Designing a minibinder against a RelE/ParE family toxin

A phenylalanine lies at the heart of this site, on a helical surface where alanines and an isoleucine are bordered by acidic side chains. The target is a type II toxin-antitoxin system toxin of the RelE/ParE family, from Planctomycetota, and the binder is a 64-residue, three-helix protein. All structures and outcomes here are computed rather than measured, so real binding may differ.

Target sequence: MRRVPFQPWLGSRSGPRRSAARECRHRMLPIDYLPGARRDFDESFDWYAERSAEAAIGFANAVDAALAAAAKDPMRFPAIDATHRQCAVKKFPFCIVYRFTQDRVVVVALAHAKRRPGYWKARE

Starting binder: ENSKIYVIIRLLRVFIKKYKRKGGKINIEELIKELAKLFKKYYKDVIDEDELIEMFIKILKKIQ

Computed backbone of the complex, before any changes:
Amino acid sequence: MRRVPFQPWLGSRSGPRRSAARECRHRMLPIDYLPGARRDFDESFDWYAERSAEAAIGFANAVDAALAAAAKDPMRFPAIDATHRQCAVKKFPFCIVYRFTQDRVVVVALAHAKRRPGYWKARE
Amino acid sequence: ENSKIYVIIRLLRVFIKKYKRKGGKINIEELIKELAKLFKKYYKDVIDEDELIEMFIKILKKIQ
């Protein structure tokens, strides 16, 4: 008699149980920038830095705060299409366009309010 | 999130570019003082002054 090999994926309809290691669990997802989003940040940061180093630091901090909020609760901010969400950068005329999985947040764009909507849609 | 080192490197690059456009030499001591002042004001709880100086030295070596 031959035994069927163990097939762990076959036996469960509910997702895998989270481990008890979810204590405190204010786990923030890792954040990755697409190359275009990195360019968006760099260009805007440099523009502020040319004019005011304090404004540039404030901009970077505001972007990081917005991303921290998205990484903590990725569904918190409005969806703008089937896979992308938008988070405003406080005190600066920018929105962060991002997508996410259960493993990470991916920054697709850092969009200035005057940029053409959807200029980033060709990005992955 | 952008690391503090990333921000420092970009600020340093922009400052050097500005001083070059003014047709002048870069006063490294003045630049370091300006950056240290900004970082003490905004990142004082995160970065030690000796670490900041070492970071500046590493950045300057890479620019040259």
């Amino acid at each position: 008699m031959r035994r069927v090999p163990f097939q762990p994926w076959l036996g469960s309809r509910s997702g895998p149980r989270r481990s008890a290691a979810r204590e405190c669990r204010h786990r923030m997802l890792p954040i990755d920038y697409l190359p275009g989003a990195r360019r968006d940040f760099d260009e805007s940061f440099d523009w502020y830095a040319e004019r005011s180093a304090e404004a540039a630091i404030g901009f970077a901090n505001a972007v990081d705060a917005a991303l921290a909020a998205a990484a903590k609760d990725p569904m918190r901010f409005p969806a703008i299409d089937a896979t992308h969400r938008q988070c405003a950068v406080k005190k600066f005329p920018f929105c962060i366009v991002y997508r996410f999985t259960q493993d990470r947040v991916v920054v697709v764009a850092l969009a200035h309010a005057k940029r053409r909507p959807g200029y980033w849609k060709a990005r992955e | 999130e952008n690391s503090k080192i990333y921000v420092i490197i970009r600020l340093l690059r922009v400052f050097i570019k500005k001083y070059k456009r003014k047709g002048g030499k870069i006063n490294i001591e003045e630049l370091i003082k300006e950056l240290a002042k900004l970082f003490k004001k905004y990142y004082k709880d995160v970065i030690d002054e000796d670490e900041l100086i070492e970071m500046f030295i590493k950045i300057l070596k890479k620019i040259q």

The binder's first helix lies along target Phe41, Phe45 and their acidic neighbours, its second meets target Glu54 and Ile57, and its N-terminal loop reaches target Asp64. Every replacement is in the binder. Each mutant is built on and compared with the best design so far, and its replacements are carried forward only if it does better.

1. Problem: What does R10Q/R21Q/L38F do to the starting design? Solution: It is predicted to destabilize the complex. Binder Gln10 still touches target Phe45 but gives up the arginine's salt bridges to Asp42 and Asp46, and binder Gln21 loses the bridge to target Glu50. Binder Phe38 packs more closely on target Ala53, Glu54 and Ile57, apparently too little to repay the lost charge pairing.

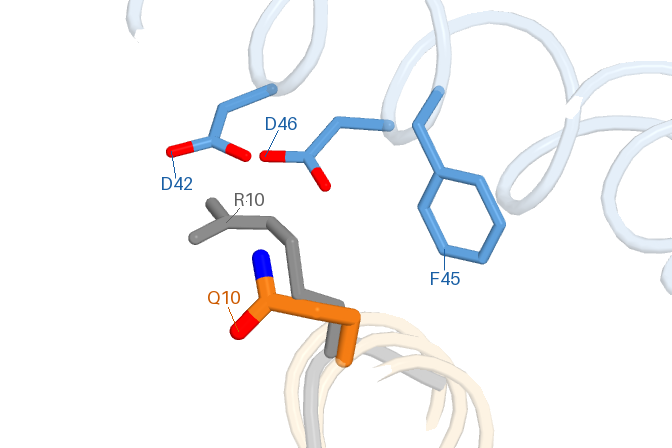
R10Q beside target Asp42, Phe45 and Asp46, with the old side chain gray, the new one orange and target residues blue. Only one of the repeated predictions is pictured each time, with dashes for its possible hydrogen bonds; some don't hold up in repeat predictions, and the text doesn't count them.

2. Problem: How does E1L/L38V/K41E fare? Solution: Predicted stability is about the same. Binder Leu1 settles against target Met28, Ile31 and Asp64, and binder Val38 against target Ala53 and Ile57, while reversing the charge at position 41 removes a salt bridge to target Glu54. Gains and losses may cancel.

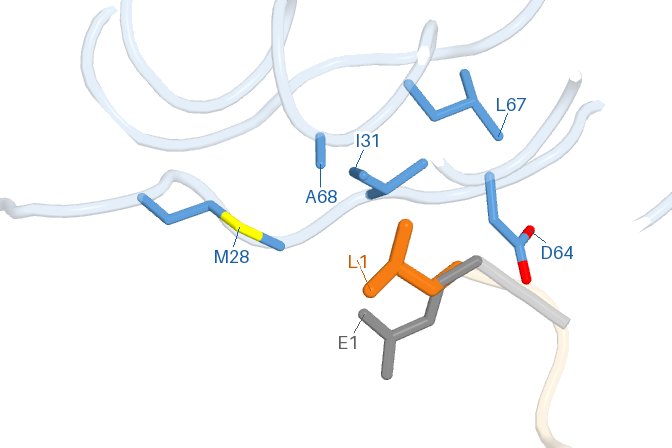
E1L with target Met28, Ile31, Asp64, Leu67 and Ala68.

3. Problem: What follows from K18M alone? Solution: This replacement is predicted to stabilize the complex and is carried forward. In the first helix, methionine gives up lysine's hydrogen bond to the backbone of target Glu50 but still packs on that residue. Binder Lys17 gains a salt bridge to Glu50, so the benefit may come from nonpolar packing with a neighbour supplying the charge.

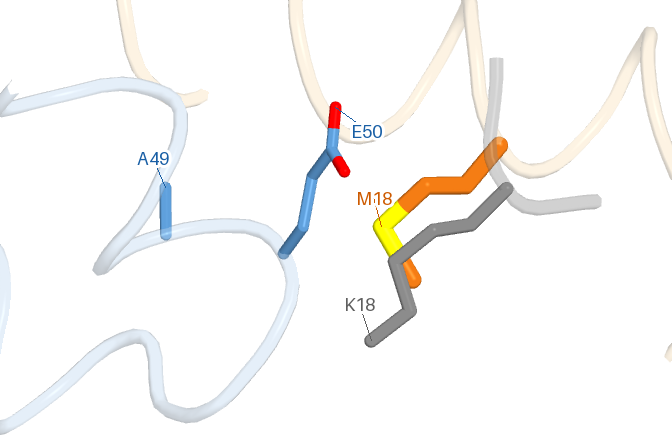
K18M with target Ala49 and Glu50.

4. Problem: What is the effect of Y6W/L38K/Y43R? Solution: The mutant is predicted to destabilize the complex greatly, and no reliable binding arrangement emerges. Binder Tyr6 had rested on target Arg38 and Phe41 and hydrogen-bonded to Asp42, while binder Leu38 and Tyr43 covered target Ile57. Placing charges beside that isoleucine is plausibly costly, though the bulkier tryptophan could also contribute.

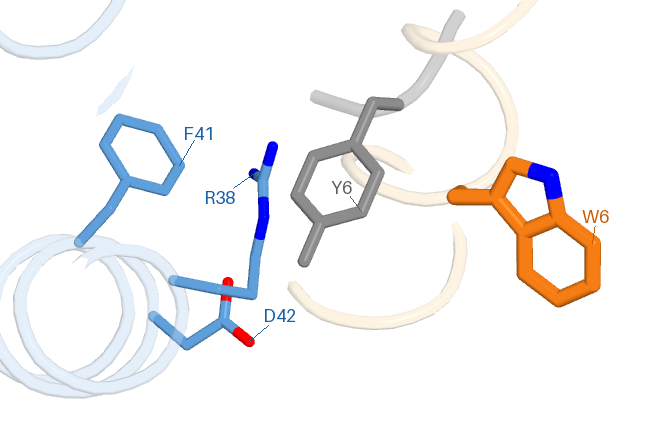
Y6W laid onto the earlier design's pose, with target Arg38, Phe41 and Asp42.

5. Problem: And Y6L/V7Y/V14K/L38N? Solution: A large destabilization is predicted, with the binder's placement left uncertain. All the replaced residues had packed on the target, including binder Val7 on target Phe45 and binder Val14 on target Asp46, Ala49 and Glu50. Changing size or polarity across both helices probably spoils the fit, but no single replacement can be blamed.

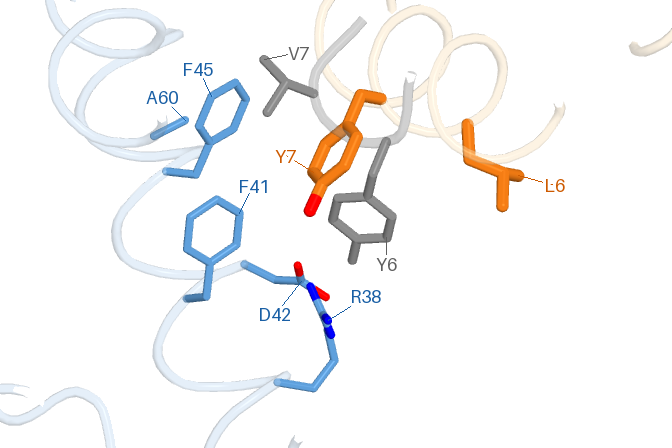
V7Y and Y6L laid onto the earlier design's pose, with target Arg38, Phe41, Asp42, Phe45 and Ala60.

6. Problem: How does E1Q/I5N/K62E compare? Solution: It is predicted to stabilize the complex greatly and becomes the best design so far. Binder Gln1 only grazes the target around Asp64, and positions 5 and 62 make no lasting contact. Elsewhere, binder Asn2 gains packing on target Asp64, binder Tyr6 a hydrogen bond to target Arg38, and binder Leu11 packing on target Ala49. These modest changes do not readily explain so large a gain.

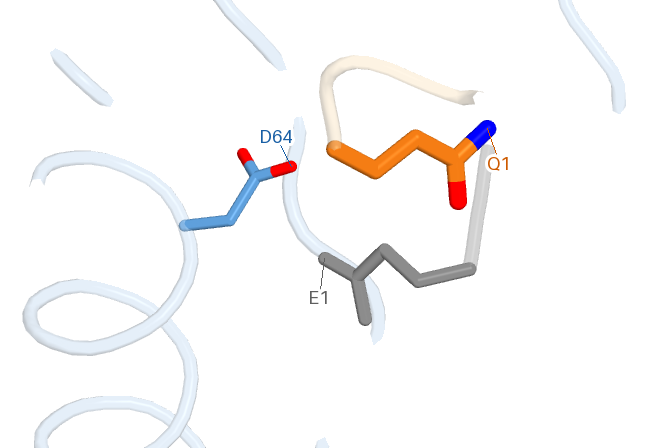
E1Q near target Asp64, with the old binder laid onto the new pose.

7. Problem: What happens with I32A? Solution: Strong destabilization of the complex is expected. Neither side chain at this second-helix position holds contact with the target, although binder Tyr6 loses its hydrogen bond to target Arg38. The isoleucine may support the binder's own fold, which a small alanine would do less well.

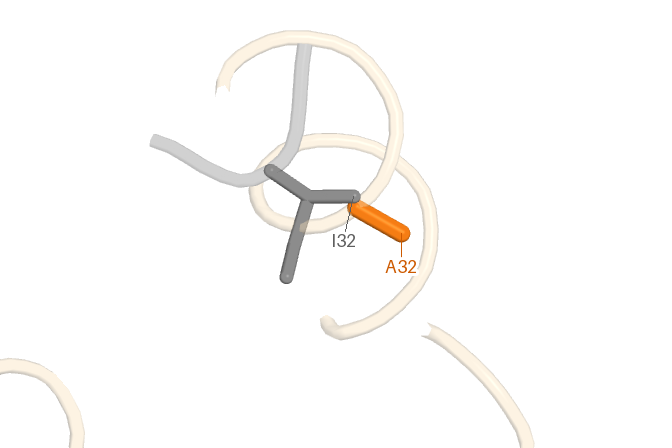
I32A, with no target residue close enough to draw.

8. Problem: Where does N2I/E34D/L38I/K41R lead? Solution: The predicted complex is less stable. Binder Ile2 trades side-chain hydrogen bonds to target Tyr33, Arg38 and Asp64 for added packing on Val63 and Leu67. Binder Ile38 and Arg41 preserve their predecessors' contacts, and position 34 has none. Binder Tyr6 and Tyr42 also lose hydrogen bonds, to target Arg38 and Glu54 respectively, leaving several possible causes.

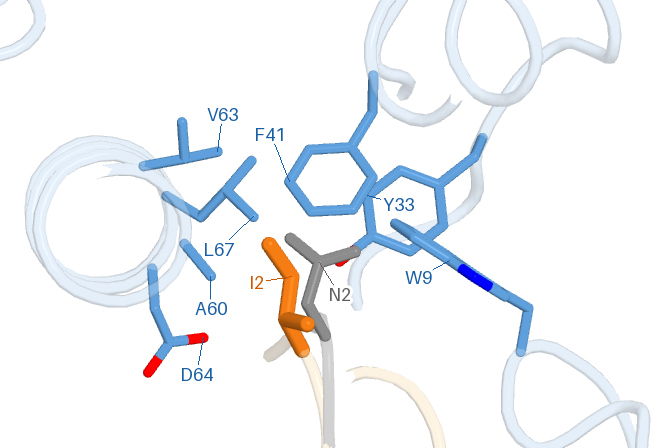
N2I with target Tyr33, Phe41, Val63, Asp64 and Leu67 among the surrounding residues.

9. Problem: What comes of R10E/M18R/Y42W/Y43F? Solution: Together they are predicted to destabilize the complex severely. The binder shifts, and its Glu10 cannot pair with target Asp42 and Asp46 as arginine did. Binder Phe43 lacks the hydroxyl for hydrogen bonding to target Asn61. Binder Arg18 forms a salt bridge with target Glu50 and binder Trp42 keeps the bond to target Glu54, evidently without compensating.

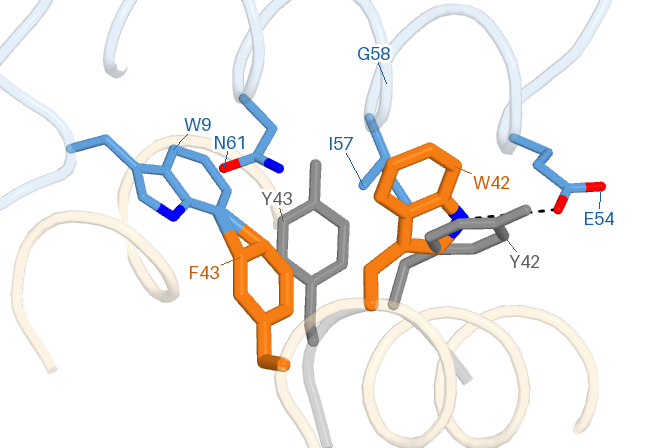
Y42W and Y43F with target Trp9, Glu54, Ile57, Gly58 and Asn61.

10. Problem: What does I63V change? Solution: Predicted stability hardly moves. This position, at the end of the third helix, has no regular contact with the target before or after, and the smaller side chain seems tolerated.

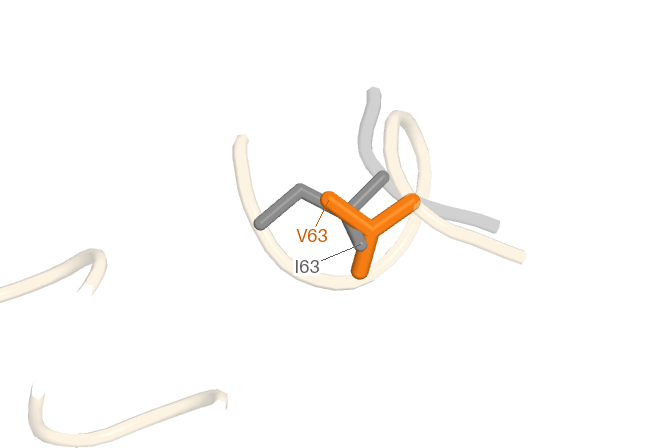
I63V, with no target residue near enough to show.

11. Problem: What about K61E? Solution: The complex is expected to be about as stable as before. Neither residue at this third-helix position engages the target, which probably explains why reversing the charge matters so little.

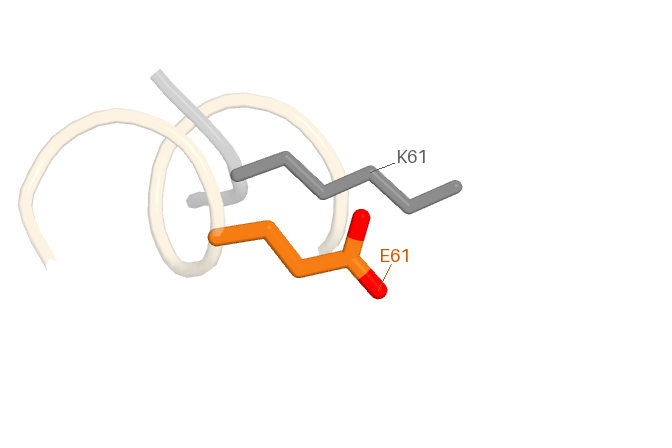
K61E, with no target residue within drawing range.

12. Problem: How does V14F affect the complex? Solution: It is predicted to destabilize it sharply. The ring still touches target Ala49 and Glu50 but loses valine's contact with Asp46, and binder Leu11 comes away from target Ala49. Phenylalanine appears too bulky for a spot where the helices lie close together.

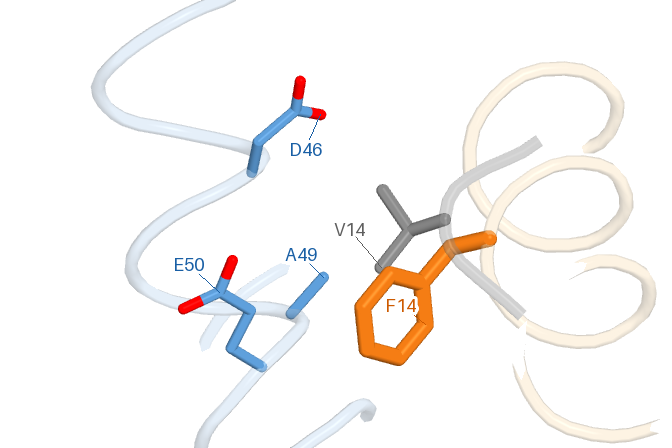
V14F with target Asp46, Ala49 and Glu50.

13. Problem: What is the result of L38T? Solution: The prediction is a less stable complex. Threonine retains contact with target Glu54 and Ile57 but no longer reaches Ala53. A short, polar side chain probably covers this largely nonpolar patch less well than leucine.

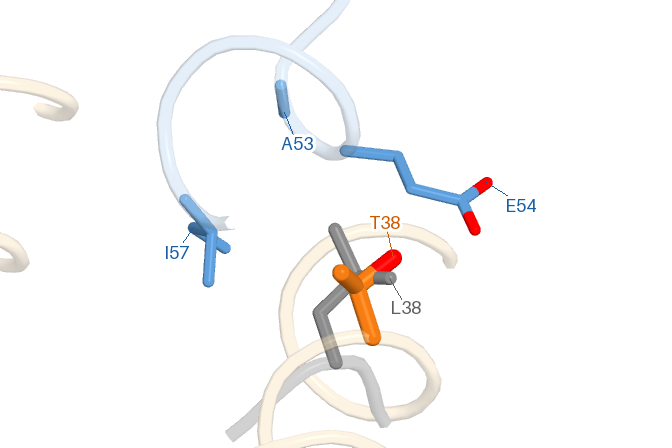
L38T with target Ala53, Glu54 and Ile57.

14. Problem: How does Q1A/L11V/V14W/Y43L turn out? Solution: It is predicted to destabilize the complex by a wide margin. The binder shifts, with its Trp14 lying on target Asp42, Phe45 and Asp46, away from Ala49. Binder Val11 loses target Ala49 and Ala53, binder Leu43 loses target Ile57 and the hydrogen bond to Asn61, and binder Ala1 has no lasting contact. Crowding at position 14 would agree with mutant 12, though it is not isolated here.

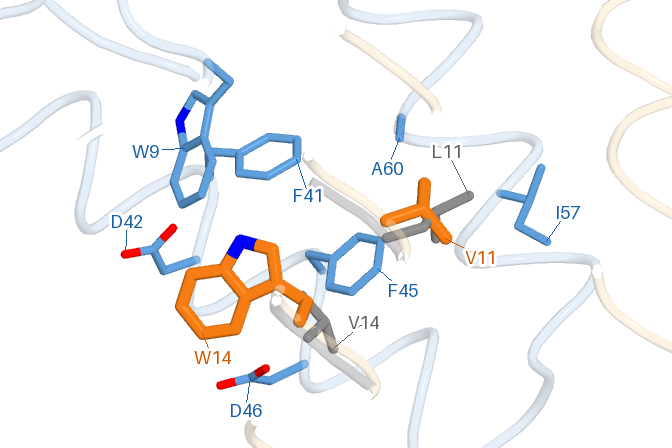
V14W and L11V, with the old binder laid onto the new pose, near target Phe41, Asp42, Phe45, Asp46 and Ile57.

15. Problem: What does N2I do by itself? Solution: Predicted stability is essentially unchanged. Isoleucine packs on target Phe41, Ala60, Val63, Asp64 and Leu67 and keeps the backbone hydrogen bond to Asp64. That seems to offset the loss of asparagine's side-chain hydrogen bonds and of binder Tyr6's hold on target Arg38. The decline in mutant 8 therefore probably involves its other replacements.

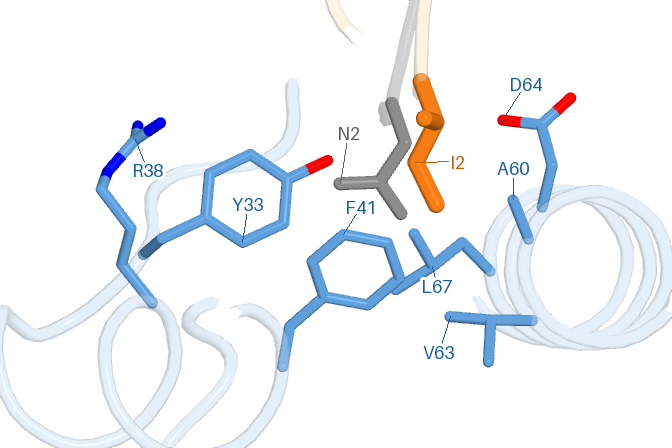
N2I with target Tyr33, Arg38, Phe41, Ala60, Val63, Asp64 and Leu67.

16. Problem: What is expected of Y6R/L38Y/F39L? Solution: This mutant is predicted to destabilize the complex. Binder Arg6 forms a salt bridge with target Asp42, but leaves Phe41 and sits near the like charge of Arg38. Binder Leu39 preserves contact with target Ile57, whereas binder Tyr38 and Tyr43 lose it, and binder Tyr42 lets go of target Glu54. Repulsion and poorer packing may both contribute.

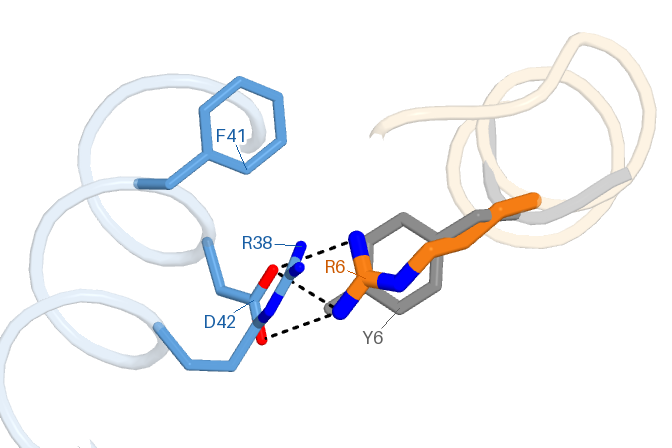
Y6R with target Arg38, Phe41 and Asp42.

17. Problem: How does R10H/L11M/F39Y perform? Solution: No clear change in stability is predicted. Binder His10 still packs on target Asp42 and Phe45, with a hydrogen bond to Asp46 in place of arginine's salt bridges. Binder Met11 covers the same nonpolar patch as leucine, while binder Tyr39 leaves target Ile57. Enough of the original fit apparently survives.

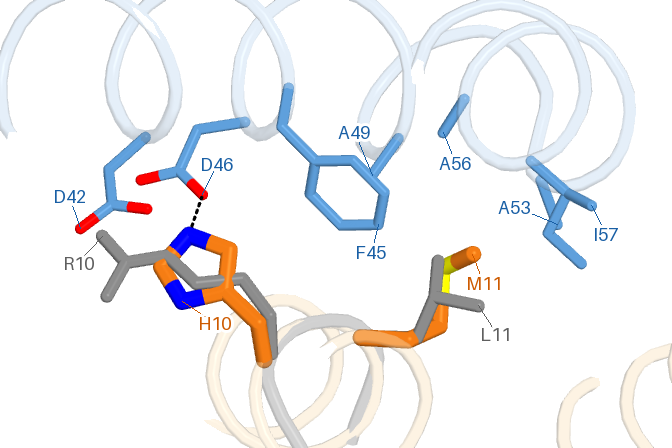
L11M and R10H with target Asp42, Phe45, Asp46, Ala49, Ala53, Ala56 and Ile57.

18. Problem: What does Y42A bring? Solution: Destabilization of the complex is predicted. Binder Tyr42 had packed on target Glu54 and Ile57 and hydrogen-bonded to Glu54, whereas alanine only brushes Ile57 and Asn61. Binder Tyr43 also loses its hydrogen bond to target Asn61, suggesting that the larger side chain helps seat the second helix.

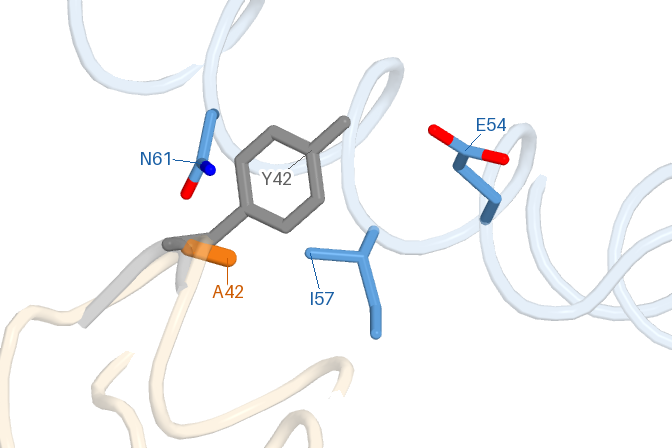
Y42A with target Glu54, Ile57 and Asn61.

19. Problem: What is the outcome of N2I/Y19K/D48S/L60T? Solution: The mutant is predicted to stabilize the complex and is carried forward. Binder Ile2 again exchanges side-chain hydrogen bonds for packing, here on target Phe41, Ala60, Val63 and Asp64, and binder Gln1 now rests on Asp64. Positions 19, 48 and 60 stay clear of the target. Since N2I alone is neutral, those replacements probably contribute indirectly, though the contacts do not show how.

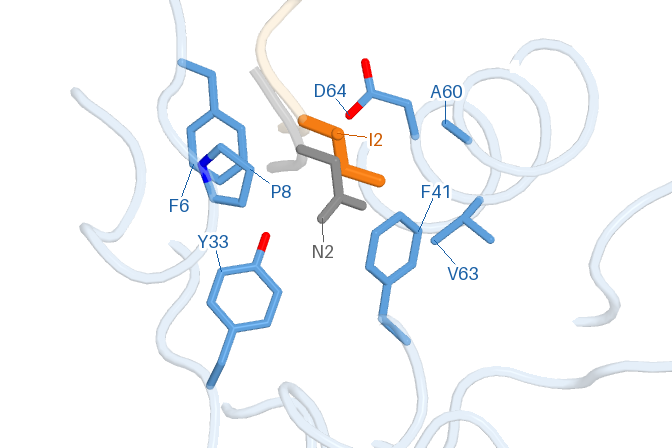
N2I with target Tyr33, Phe41, Ala60, Val63 and Asp64 among the surrounding residues.

Mutant 19 is the best design overall, combining K18M, E1Q/I5N/K62E and N2I/Y19K/D48S/L60T. Its interface is modelled with confidence, and its complex is predicted to be far more stable than the starting one.

Final binder: QISKNYVIIRLLRVFIKMKKRKGGKINIEELIKELAKLFKKYYKDVISEDELIEMFIKITKEIQ

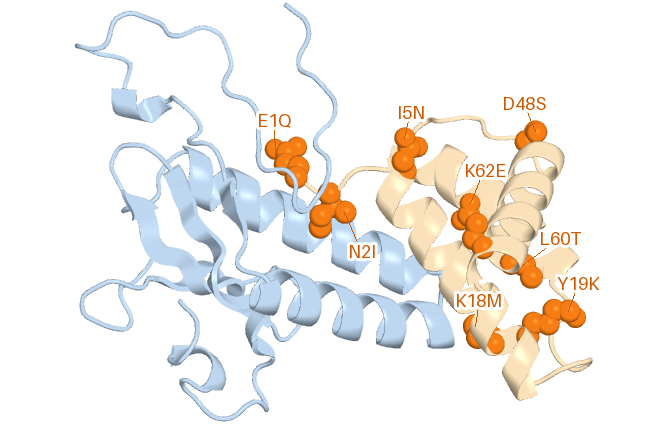
The whole final complex, with the target pale blue, the binder pale orange and side chains that differ from the start as orange spheres.

What does this target want from a binder? The predictions favor nonpolar cover for target Phe45, Ala49, Ala53 and Ile57, supplied by binder Val7, leucine or methionine at 11, a compact valine at 14 and leucine at 38. Binder Tyr6 covers target Phe41 and bonds to Asp42, while binder Tyr42 and Tyr43 pack on target Ile57 and bond to Glu54 and Asn61 respectively. Binder position 2 accepts asparagine or isoleucine, both keeping a backbone hydrogen bond to target Asp64.

Along the acidic edge, the predictions favor arginine or possibly histidine at binder position 10, facing target Asp42 and Asp46, and methionine at 18, against target Glu50. Binder Arg21 and Lys41 add salt bridges, though the latter may be dispensable. The predictions disfavor a bulky ring at 14, threonine at 38, and alanine at 42 or at 32, even though position 32 lies outside the interface. On the weaker evidence of combined replacements, they also argue against an acid at 10, arginine at 6 and charged side chains at 38 or 43.